Student: The target is a terminase large subunit domain-containing protein from Hafnia: MTQTAQNKKYAAELDQLLPHFFPHQLNWHKAKKHKTRHITASRQIGCDYYFAFEALQNAIATGEDQIFLGGTIAQAQIASPYIFGFVYKAQLEGLLEGFNITRHHPQHLVLPNGAKISFLSPKCRLSSFHGNVYVPNYAWSDNPRNMIAAASSLSMYKGNSRTFYTSVSDQKGAYEAYQRILAHRDVWTDKVDLYQAQNGDSGMLSALSIEEIKHSFTPDQFNMLMMCQWPQESAE

The starting binder is a nanobody, numbered sequentially rather than by an antibody scheme: EVQLVESGGGQVETGGSLRLSCQASGSISSFDIMAWFRQRPGKEREFVATILIEDGSTTYGSSVKGRFTISRDNAKSTVYLQMNSLKPEDTAVYYCYANVFLEESWGQGTQVTVSS

Predicted complex (target, then binder):
């Protein structure tokens, strides 16, 4: 079997895990061909879990490098245990036979087809990295604009994508960055609040009571973090 | 829209050097990224080098790393590409690129020809 045929086989086998995802995650899956995507999301609705799967499947299918770009390396690395988890779950079902990820470095995973999944921050030496970029929680970084610039730099090739996903933040510069990304004419966007994510499906979403979540936050915090409401828009 | 004008292209022998310049119509201190791309005969346009304007950090395509250097002069609103150890496969039209909050601007390109 050629390497291209093996890549296609493994990628198709990962599609068998798609029924475990919630409707909003499947909507993001359908949108992965767009070069630039922006998702405004409630906390606790499985963004990191889903995008870890997508990055793994893309790396396998295409051989292209994937990059998680966080405000810190630790924030980028949140995706790593999910990636290993998907491989493990697939292999328990008799899928991905012979597939093995090498943990080359804490910041890098290497797949059998040579694709690398990297976990970086803007403070890393970026000089030799290119790929499809995932930018978790950019609105919570110290410098949201720099996160966007770094993501753009890492995804300069025509076939590379960049996906920004974040809960709403009151950090300086977060709202401006959000507005500027959404104003870009070629951006695919989605917004998923806690209620929209609360569709019954087993596996990924926490069965947390909305009432328990509401009691954990002030009304303003709940509206920002769980209902995707920017403070700047509410005050107007 | 930002206007970008490339210069410095031409013909050079294998092993030679060229320096490309790109002058922007506005202050580059307000940009996020400046970069060089190239389009080789019969190929798609490809990334060559970037510079992040805020902190000056650079990235390079694998085929040019170690041979090409991107730099800037904020006072002149200019970005440079120093191309050393040129090879025939470096023959291409070289394009200047700028990015401000994901909005892209391109120059018209300058031809570089590397002869055997």
């Amino acid at each position: 079997m050629t390497q291209t045929a093996q890549n296609k086989k493994y990628a198709a086998e990962l599609d068998q895990l798609l029924p475990h995802f919630f409707p909003h995650q499947l909507n993001w899956h359908k949108a992965k061909k767009h070069k630039t995507r922006h998702i405004t999301a409630s906390r606790q609705i499985g963004c990191d879990y889903y995008f870890a799967f997508e990055a793994l499947q893309n790396a396998i299918a295409t051989g292209e490098d994937q990059i998680f770009l966080g405000g810190t390396i630790a924030q980028a690395q949140i995706a790593s245990p999910y990636i290993f988890g998907f491989v493990y779950k697939a292999q328990l079902e008799g899928l991905l036979e012979g597939f093995n990820i090498t943990r080359h470095h804490p910041q890098h995973l290497v797949l059998p087809n040579g694709a690398k999944i990297s976990f970086l921050s803007p403070k890393c030496r970026l000089s030799s990295f290119h790929g499809n970029v995932y930018v978790p929680n950019y609105a919570w970084s110290d410098n949201p604009r720099n996160m966007i610039a770094a993501a753009s730099s890492l995804s300069m090739y025509k076939g590379n994508s960049r996906t920004f996903y974040t809960s709403v933040s009151d950090q300086k510069g977060a709202y401006e960055a959000y507005q500027r990304i959404l104003a870009h004419r070629d951006v695919w966007t989605d917004k998923v609040d806690l209620y929209q994510a609360q569709n019954g499906d087993s596996g990924m979403l926490s069965a947390l009571s909305i009432e328990e979540i509401k009691h954990s936050f002030t009304p303003d915090q709940f509206n920002m973090l769980m209902m995707c409401q920017w403070p700047q828009e509410s005050a107007e | 829209e930002v206007q970008l004008v490339e210069s410095g292209g031409g013909q050079v022998e294998t092993g030679g050097s060229l320096r490309l310049s790109c002058q922007a119509s506005g202050s580059i201190s307000s940009f996020d990224i400046m970069a060089w791309f190239r389009q080789r005969p019969g190929k798609e346009r490809e990334f060559v080098a970037t510079i992040l304007i805020e902190d000056g950090s650079t990235t390079y395509g694998s085929s040019v790393k170690g041979r090409f250097t991107i730099s800037r002069d904020n006072a002149k609103s200019t970005v440079y590409l120093q191309m050393n150890s040129l090879k025939p496969e470096d023959t291409a039209v070289y394009y200047c690129y700028a990015n401000v909050f994901l909005e892209e601007s391109w120059g018209q390109g300058t031809q570089v020809t590397v002869s055997s």

Where does it sit?

Tutor: All structures and binding effects here are computed predictions, not measurements. The nanobody covers the target helix running through Arg145 and Ser153. Its framework residues Phe37 and Phe47 meet target Met156 in the adjoining loop, CDR2 reaches target Leu126 and Ser127, and CDR3 extends to a second helix around target Arg180.

Student: Binder Ala35 in CDR1 rests against target Met156. What does p.Ala35Phe do?

Tutor: It is predicted to be strongly deleterious, so the starting design remains our reference, the best so far. The variant has no reliably modelled placement; a phenyl ring probably needs more room than Met156 leaves.

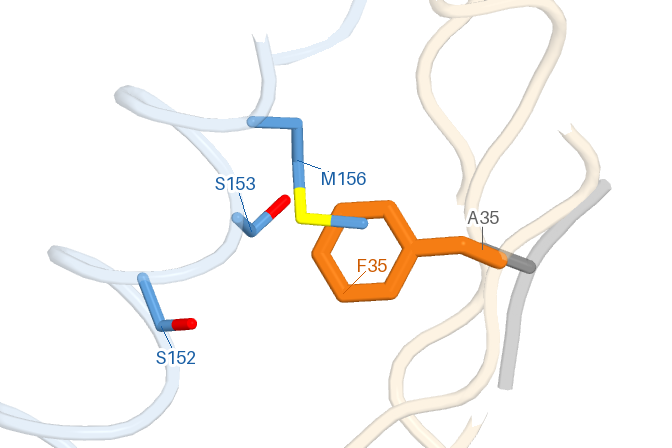
Substitution p.Ala35Phe laid onto the reference pose near target Ser152, Ser153 and Met156, with the old side chain gray, the new orange and target residues blue. Throughout, dashed lines are the polar contacts of just the one model drawn; some don't hold up in repeat predictions, and the text doesn't count them.

Student: In CDR3, Leu102 contacts target Ile148, Ile181 and His184, with a backbone hydrogen bond to His184. How about p.Leu102Phe?

Tutor: The prediction is strongly deleterious, and the pose becomes uncertain. This patch may fit branched leucine better than a broad, rigid ring.

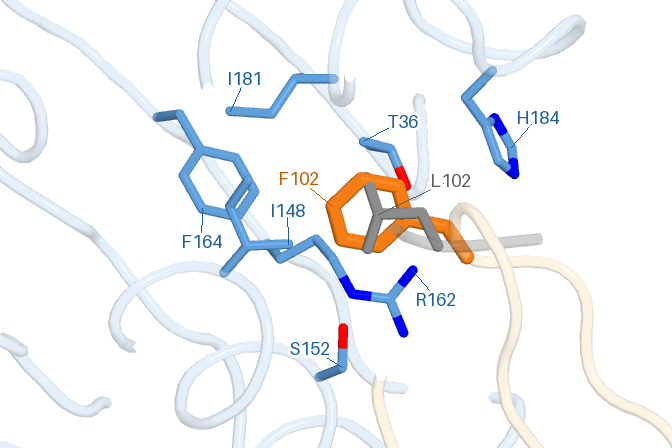
Substitution p.Leu102Phe near target Ile148, Ile181 and His184.

Student: Thr58 in CDR2 only grazes target Ser127. And p.Thr58Glu?

Tutor: It is predicted to be beneficial and becomes the reference. Glutamate just brushes target Leu126 and Ser127, while binder Thr50 loses its hydrogen bond to target Ser153. These contacts don't explain the gain.

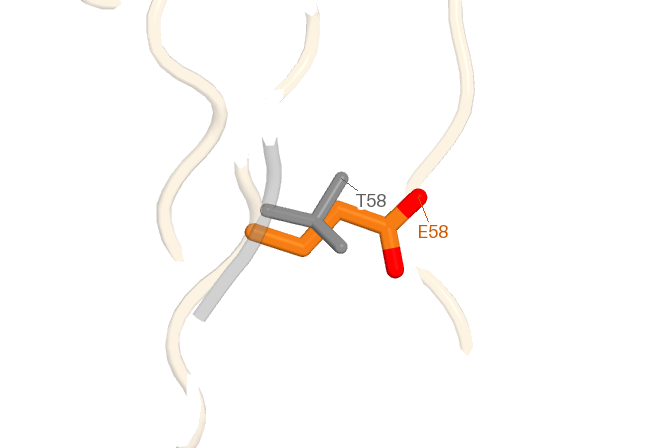
Substitution p.Thr58Glu, with no target residue close enough to draw.

Student: Asp32 in CDR1 forms a salt bridge with target Arg145 and touches Ala149. What about p.Asp32Asn?

Tutor: A strongly deleterious effect is predicted, with no dependable pose. Asparagine is similar in size but neutral, which suggests that the negative charge matters.

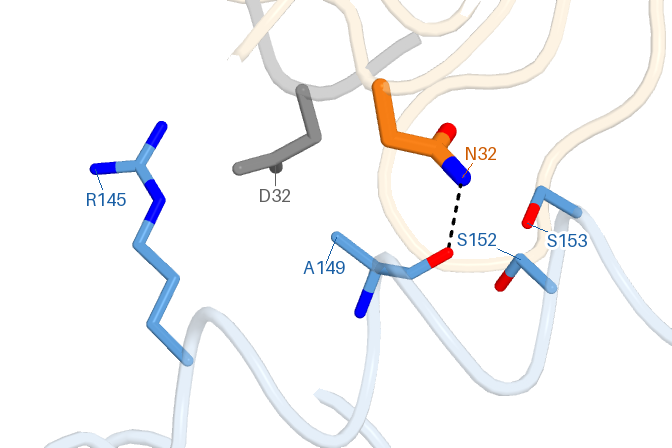
Substitution p.Asp32Asn near target Arg145 and Ala149.

Student: Phe101 in CDR3 lies against target Arg145, Ile148, Glu176, Ala177 and Arg180. How does p.Phe101Asp fare?

Tutor: It is predicted to be highly deleterious. The binder cannot be placed with confidence. Despite the nearby arginines, a small carboxylate apparently cannot replace a ring spanning both helices.

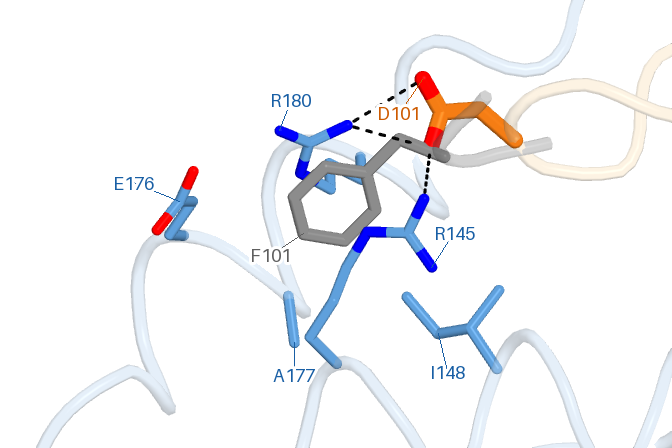
Substitution p.Phe101Asp near target Arg145, Ile148 and Arg180.

Student: Thr59 in CDR2 contacts target Leu126 and Ser127. What follows from p.Thr59Asn?

Tutor: The prediction is deleterious, and the placement unreliable. Swapping a beta-branched side chain for a more polar amide may suit the neighboring leucine poorly.

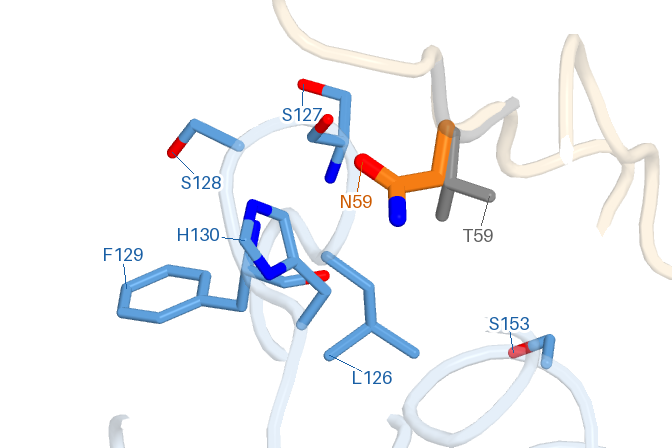
Substitution p.Thr59Asn laid onto the reference pose near target Leu126, Ser127 and Ser153.

Student: Back at binder Asp32, the partner of target Arg145, what does p.Asp32His do?

Tutor: It is predicted to be strongly deleterious. No trustworthy pose emerges, plausibly because histidine offers the arginine no negative charge either.

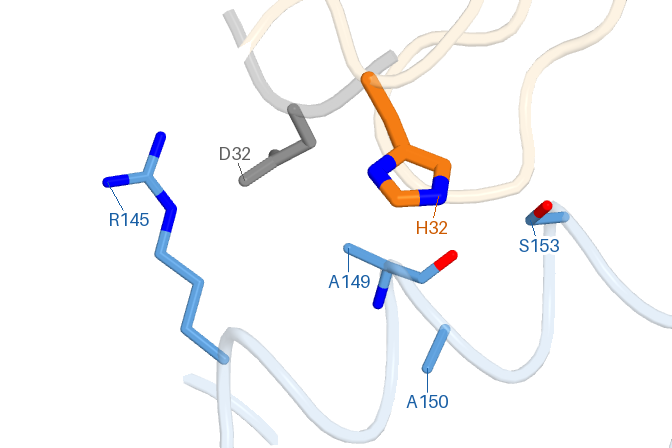
Substitution p.Asp32His near target Arg145 and Ala149.

Student: And p.Phe101Tyr, where the binder's ring meets target Arg145, Arg180 and their neighbors?

Tutor: This is predicted to be beneficial and is carried forward. Tyrosine touches the same residues. Its hydroxyl may suit the charged surroundings, although no new hydrogen bond appears.

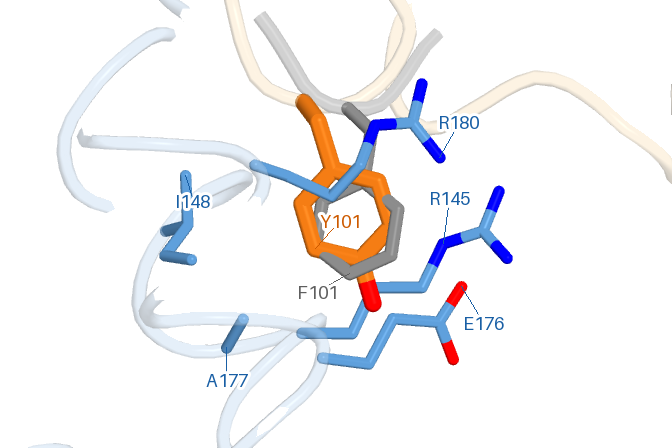
Substitution p.Phe101Tyr near target Arg145, Glu176 and Arg180.

Student: Leu52 in CDR2 sits on target Ala149, Ala150 and Ser153. What about p.Leu52Ile?

Tutor: A beneficial effect is predicted, making this the reference. Isoleucine keeps those contacts, and binder Asn99 gains a hydrogen bond to target Ser152. Branching nearer the backbone may fit this face of small residues better.

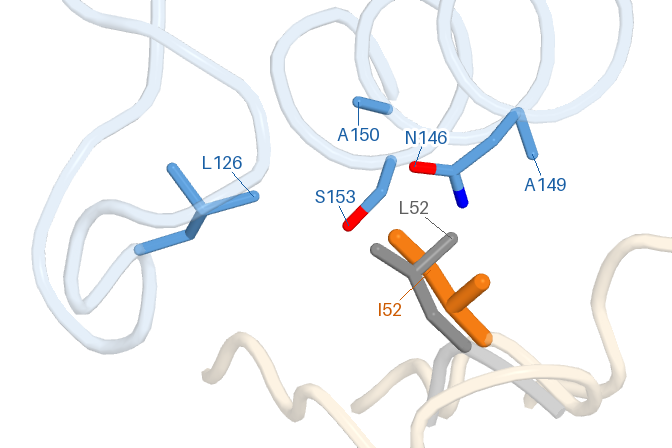
Substitution p.Leu52Ile near target Ala149, Ala150 and Ser153.

Student: With binder Ile52 now on those alanines and that serine, how does p.Ile52Thr compare?

Tutor: It is predicted to be deleterious, so isoleucine stays. Threonine only skims target Asn146 and Ser153; it is probably too short and polar to cover the alanines.

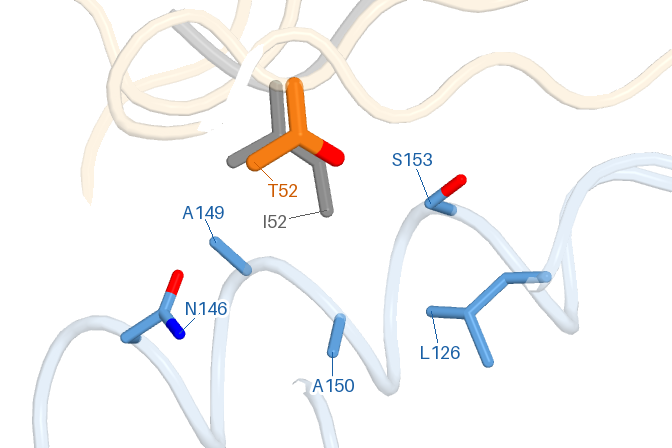
Substitution p.Ile52Thr near target Asn146, Ala149, Ala150 and Ser153.

Student: Ser57 in CDR2 scarcely reaches target Pro122. What happens with p.Ser57Phe?

Tutor: The prediction is strongly deleterious. The ring meets target Leu126, while binder Thr59 trades its contact with target Ser153, including a hydrogen bond present in the current reference, for contact with Ser127. The added bulk may disturb how CDR2 sits.

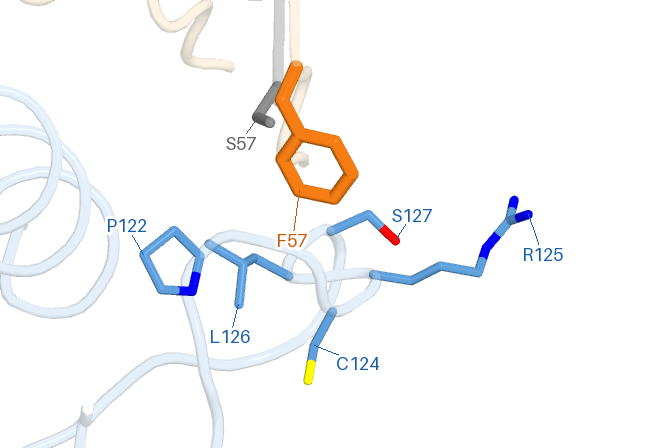
Substitution p.Ser57Phe near target Pro122, Leu126 and Ser127.

Student: So binder Thr59 currently touches target Leu126 and Ser153, hydrogen-bonding to the latter's backbone. What about p.Thr59Val?

Tutor: It is predicted to be beneficial and joins the reference. Valine keeps both contacts without the hydrogen bond, while binder Tyr101 loses touch with target Glu176. Taken with the asparagine variant, this suggests that a compact, nonpolar branch is worth more here than a polar group.

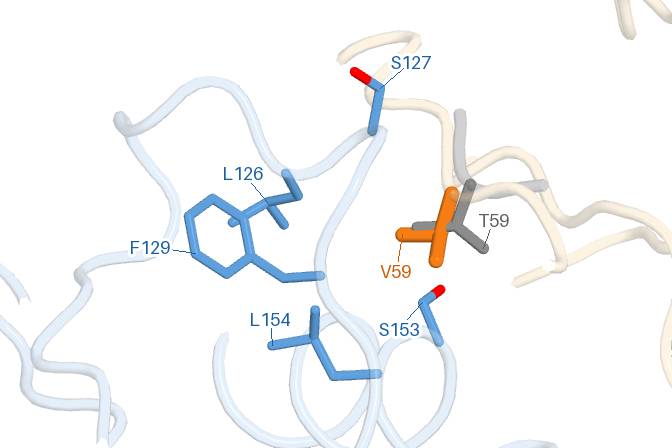
Substitution p.Thr59Val near target Leu126 and Ser153.

Student: Binder Ser57 now lightly brushes target Pro122 and Leu126. And p.Ser57Ile?

Tutor: A strongly deleterious effect is predicted. Isoleucine, like phenylalanine, lies against Leu126, so extra contact alone is not enough. This loop position seems to prefer something small or polar.

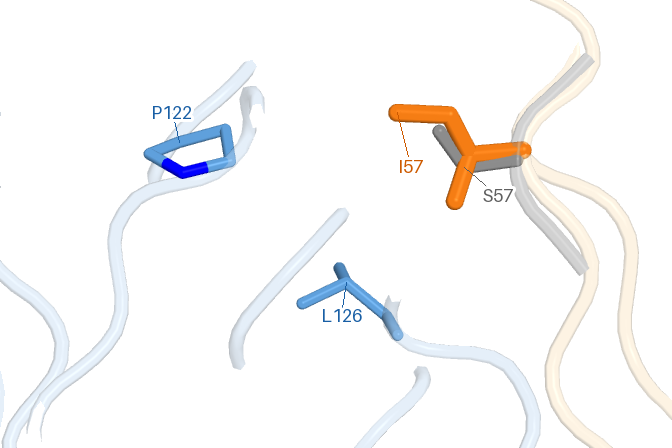
Substitution p.Ser57Ile near target Pro122 and Leu126.

Student: Binder Asp32 still pairs with target Arg145. How does p.Asp32Trp fare?

Tutor: It is predicted to be highly deleterious, leaving the pose unresolved. Tryptophan can stack against arginine, but here that apparently cannot make up for the salt bridge.

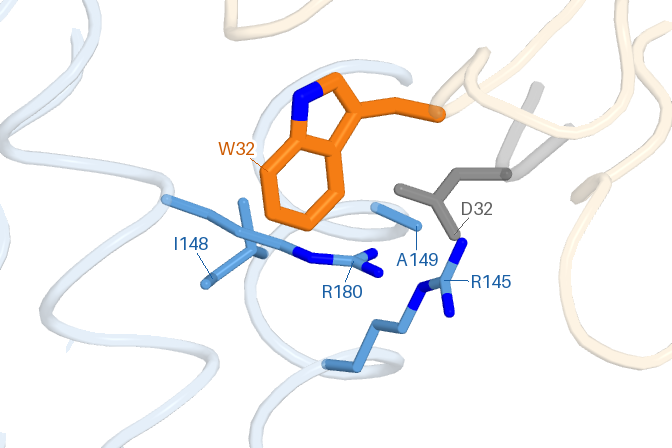
Substitution p.Asp32Trp near target Arg145, Ile148 and Ala149.

Student: Asn99 in CDR3 hydrogen-bonds to target Ser152. What does p.Asn99Glu do?

Tutor: The prediction is beneficial, and the substitution is kept. Glutamate retains the bond, while binder Tyr101 and Leu102 regain contact with target Glu176 and Ile181, respectively. A longer acceptor may let CDR3 settle against the second helix.

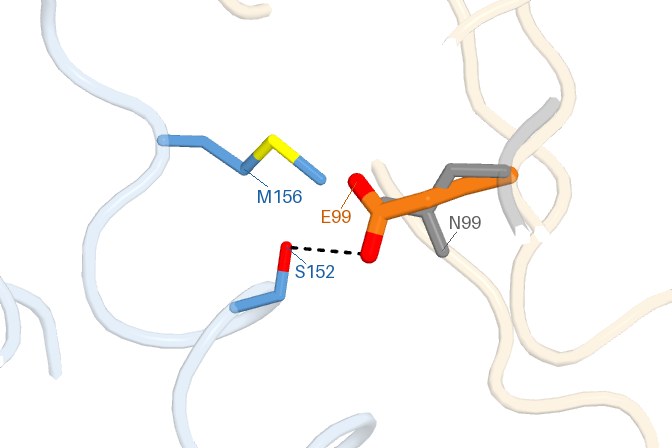
Substitution p.Asn99Glu near target Ser152 and Met156.

Student: With binder Glu99 bonded to target Ser152, what about p.Glu99Leu?

Tutor: That is predicted to be deleterious. Leucine hardly touches Ser152, and binder Asp55 loses a hydrogen bond to target Asn146. The serine hydroxyl likely needs a polar partner.

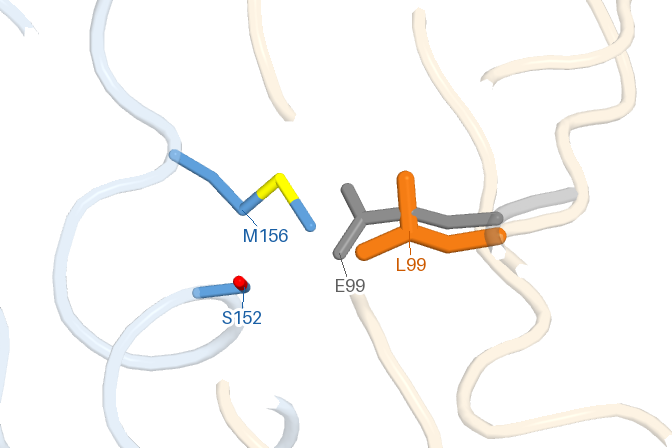
Substitution p.Glu99Leu near target Ser152 and Met156.

Student: Binder Ile52 covers target Ala149, Ala150 and Ser153. And p.Ile52Met?

Tutor: It is predicted to be roughly neutral, so the reference stands. Methionine keeps both alanines but loses Ser153, and the bond from binder Asp55 to target Asn146 disappears. Nonpolar cover of the alanines may be the main requirement.

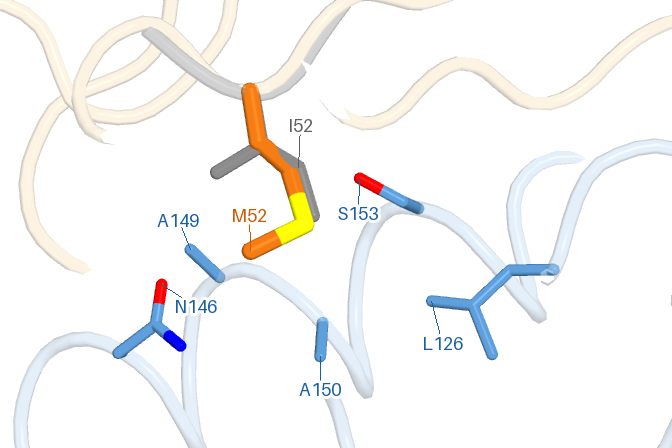
Substitution p.Ile52Met near target Ala149, Ala150 and Ser153.

Student: Which design comes out best overall?

Tutor: The one carrying p.Leu52Ile/p.Thr58Glu/p.Thr59Val/p.Asn99Glu/p.Phe101Tyr. Together these are predicted to be strongly beneficial relative to the start, and the interface is modelled with confidence.

Its sequence is: EVQLVESGGGQVETGGSLRLSCQASGSISSFDIMAWFRQRPGKEREFVATIIIEDGSEVYGSSVKGRFTISRDNAKSTVYLQMNSLKPEDTAVYYCYAEVYLEESWGQGTQVTVSS

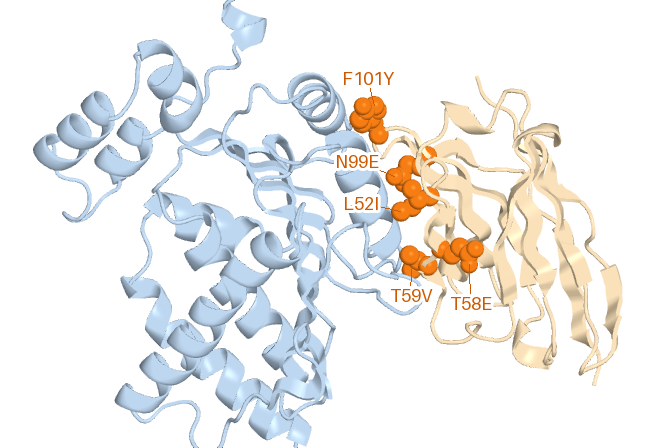
The final complex, with the target pale blue, the binder pale orange and side chains that differ from the start as orange spheres.

Student: What does this target want from a binder?

Tutor: Along the central helix, the predictions favor a negative charge at binder position 32 for target Arg145, a nonpolar chain such as isoleucine or methionine at 52 over the alanines, and a hydrogen-bonding glutamate at 99 for target Ser152. Between the helices, they favor an aromatic ring at 101, preferably tyrosine, and leucine at 102.

In CDR2, they favor valine at 59 beside target Leu126 and, for unclear reasons, glutamate at 58. Binder Ile33, Phe37, Phe47, Thr50 and Tyr97 surround target Met156 in the model, though no variant tests them.

The predictions argue against phenylalanine at 35 or 102, large hydrophobic side chains at 57, small polar replacements at 52 or 101, an amide at 59, and removing the charge at 32 or the hydrogen bond at 99.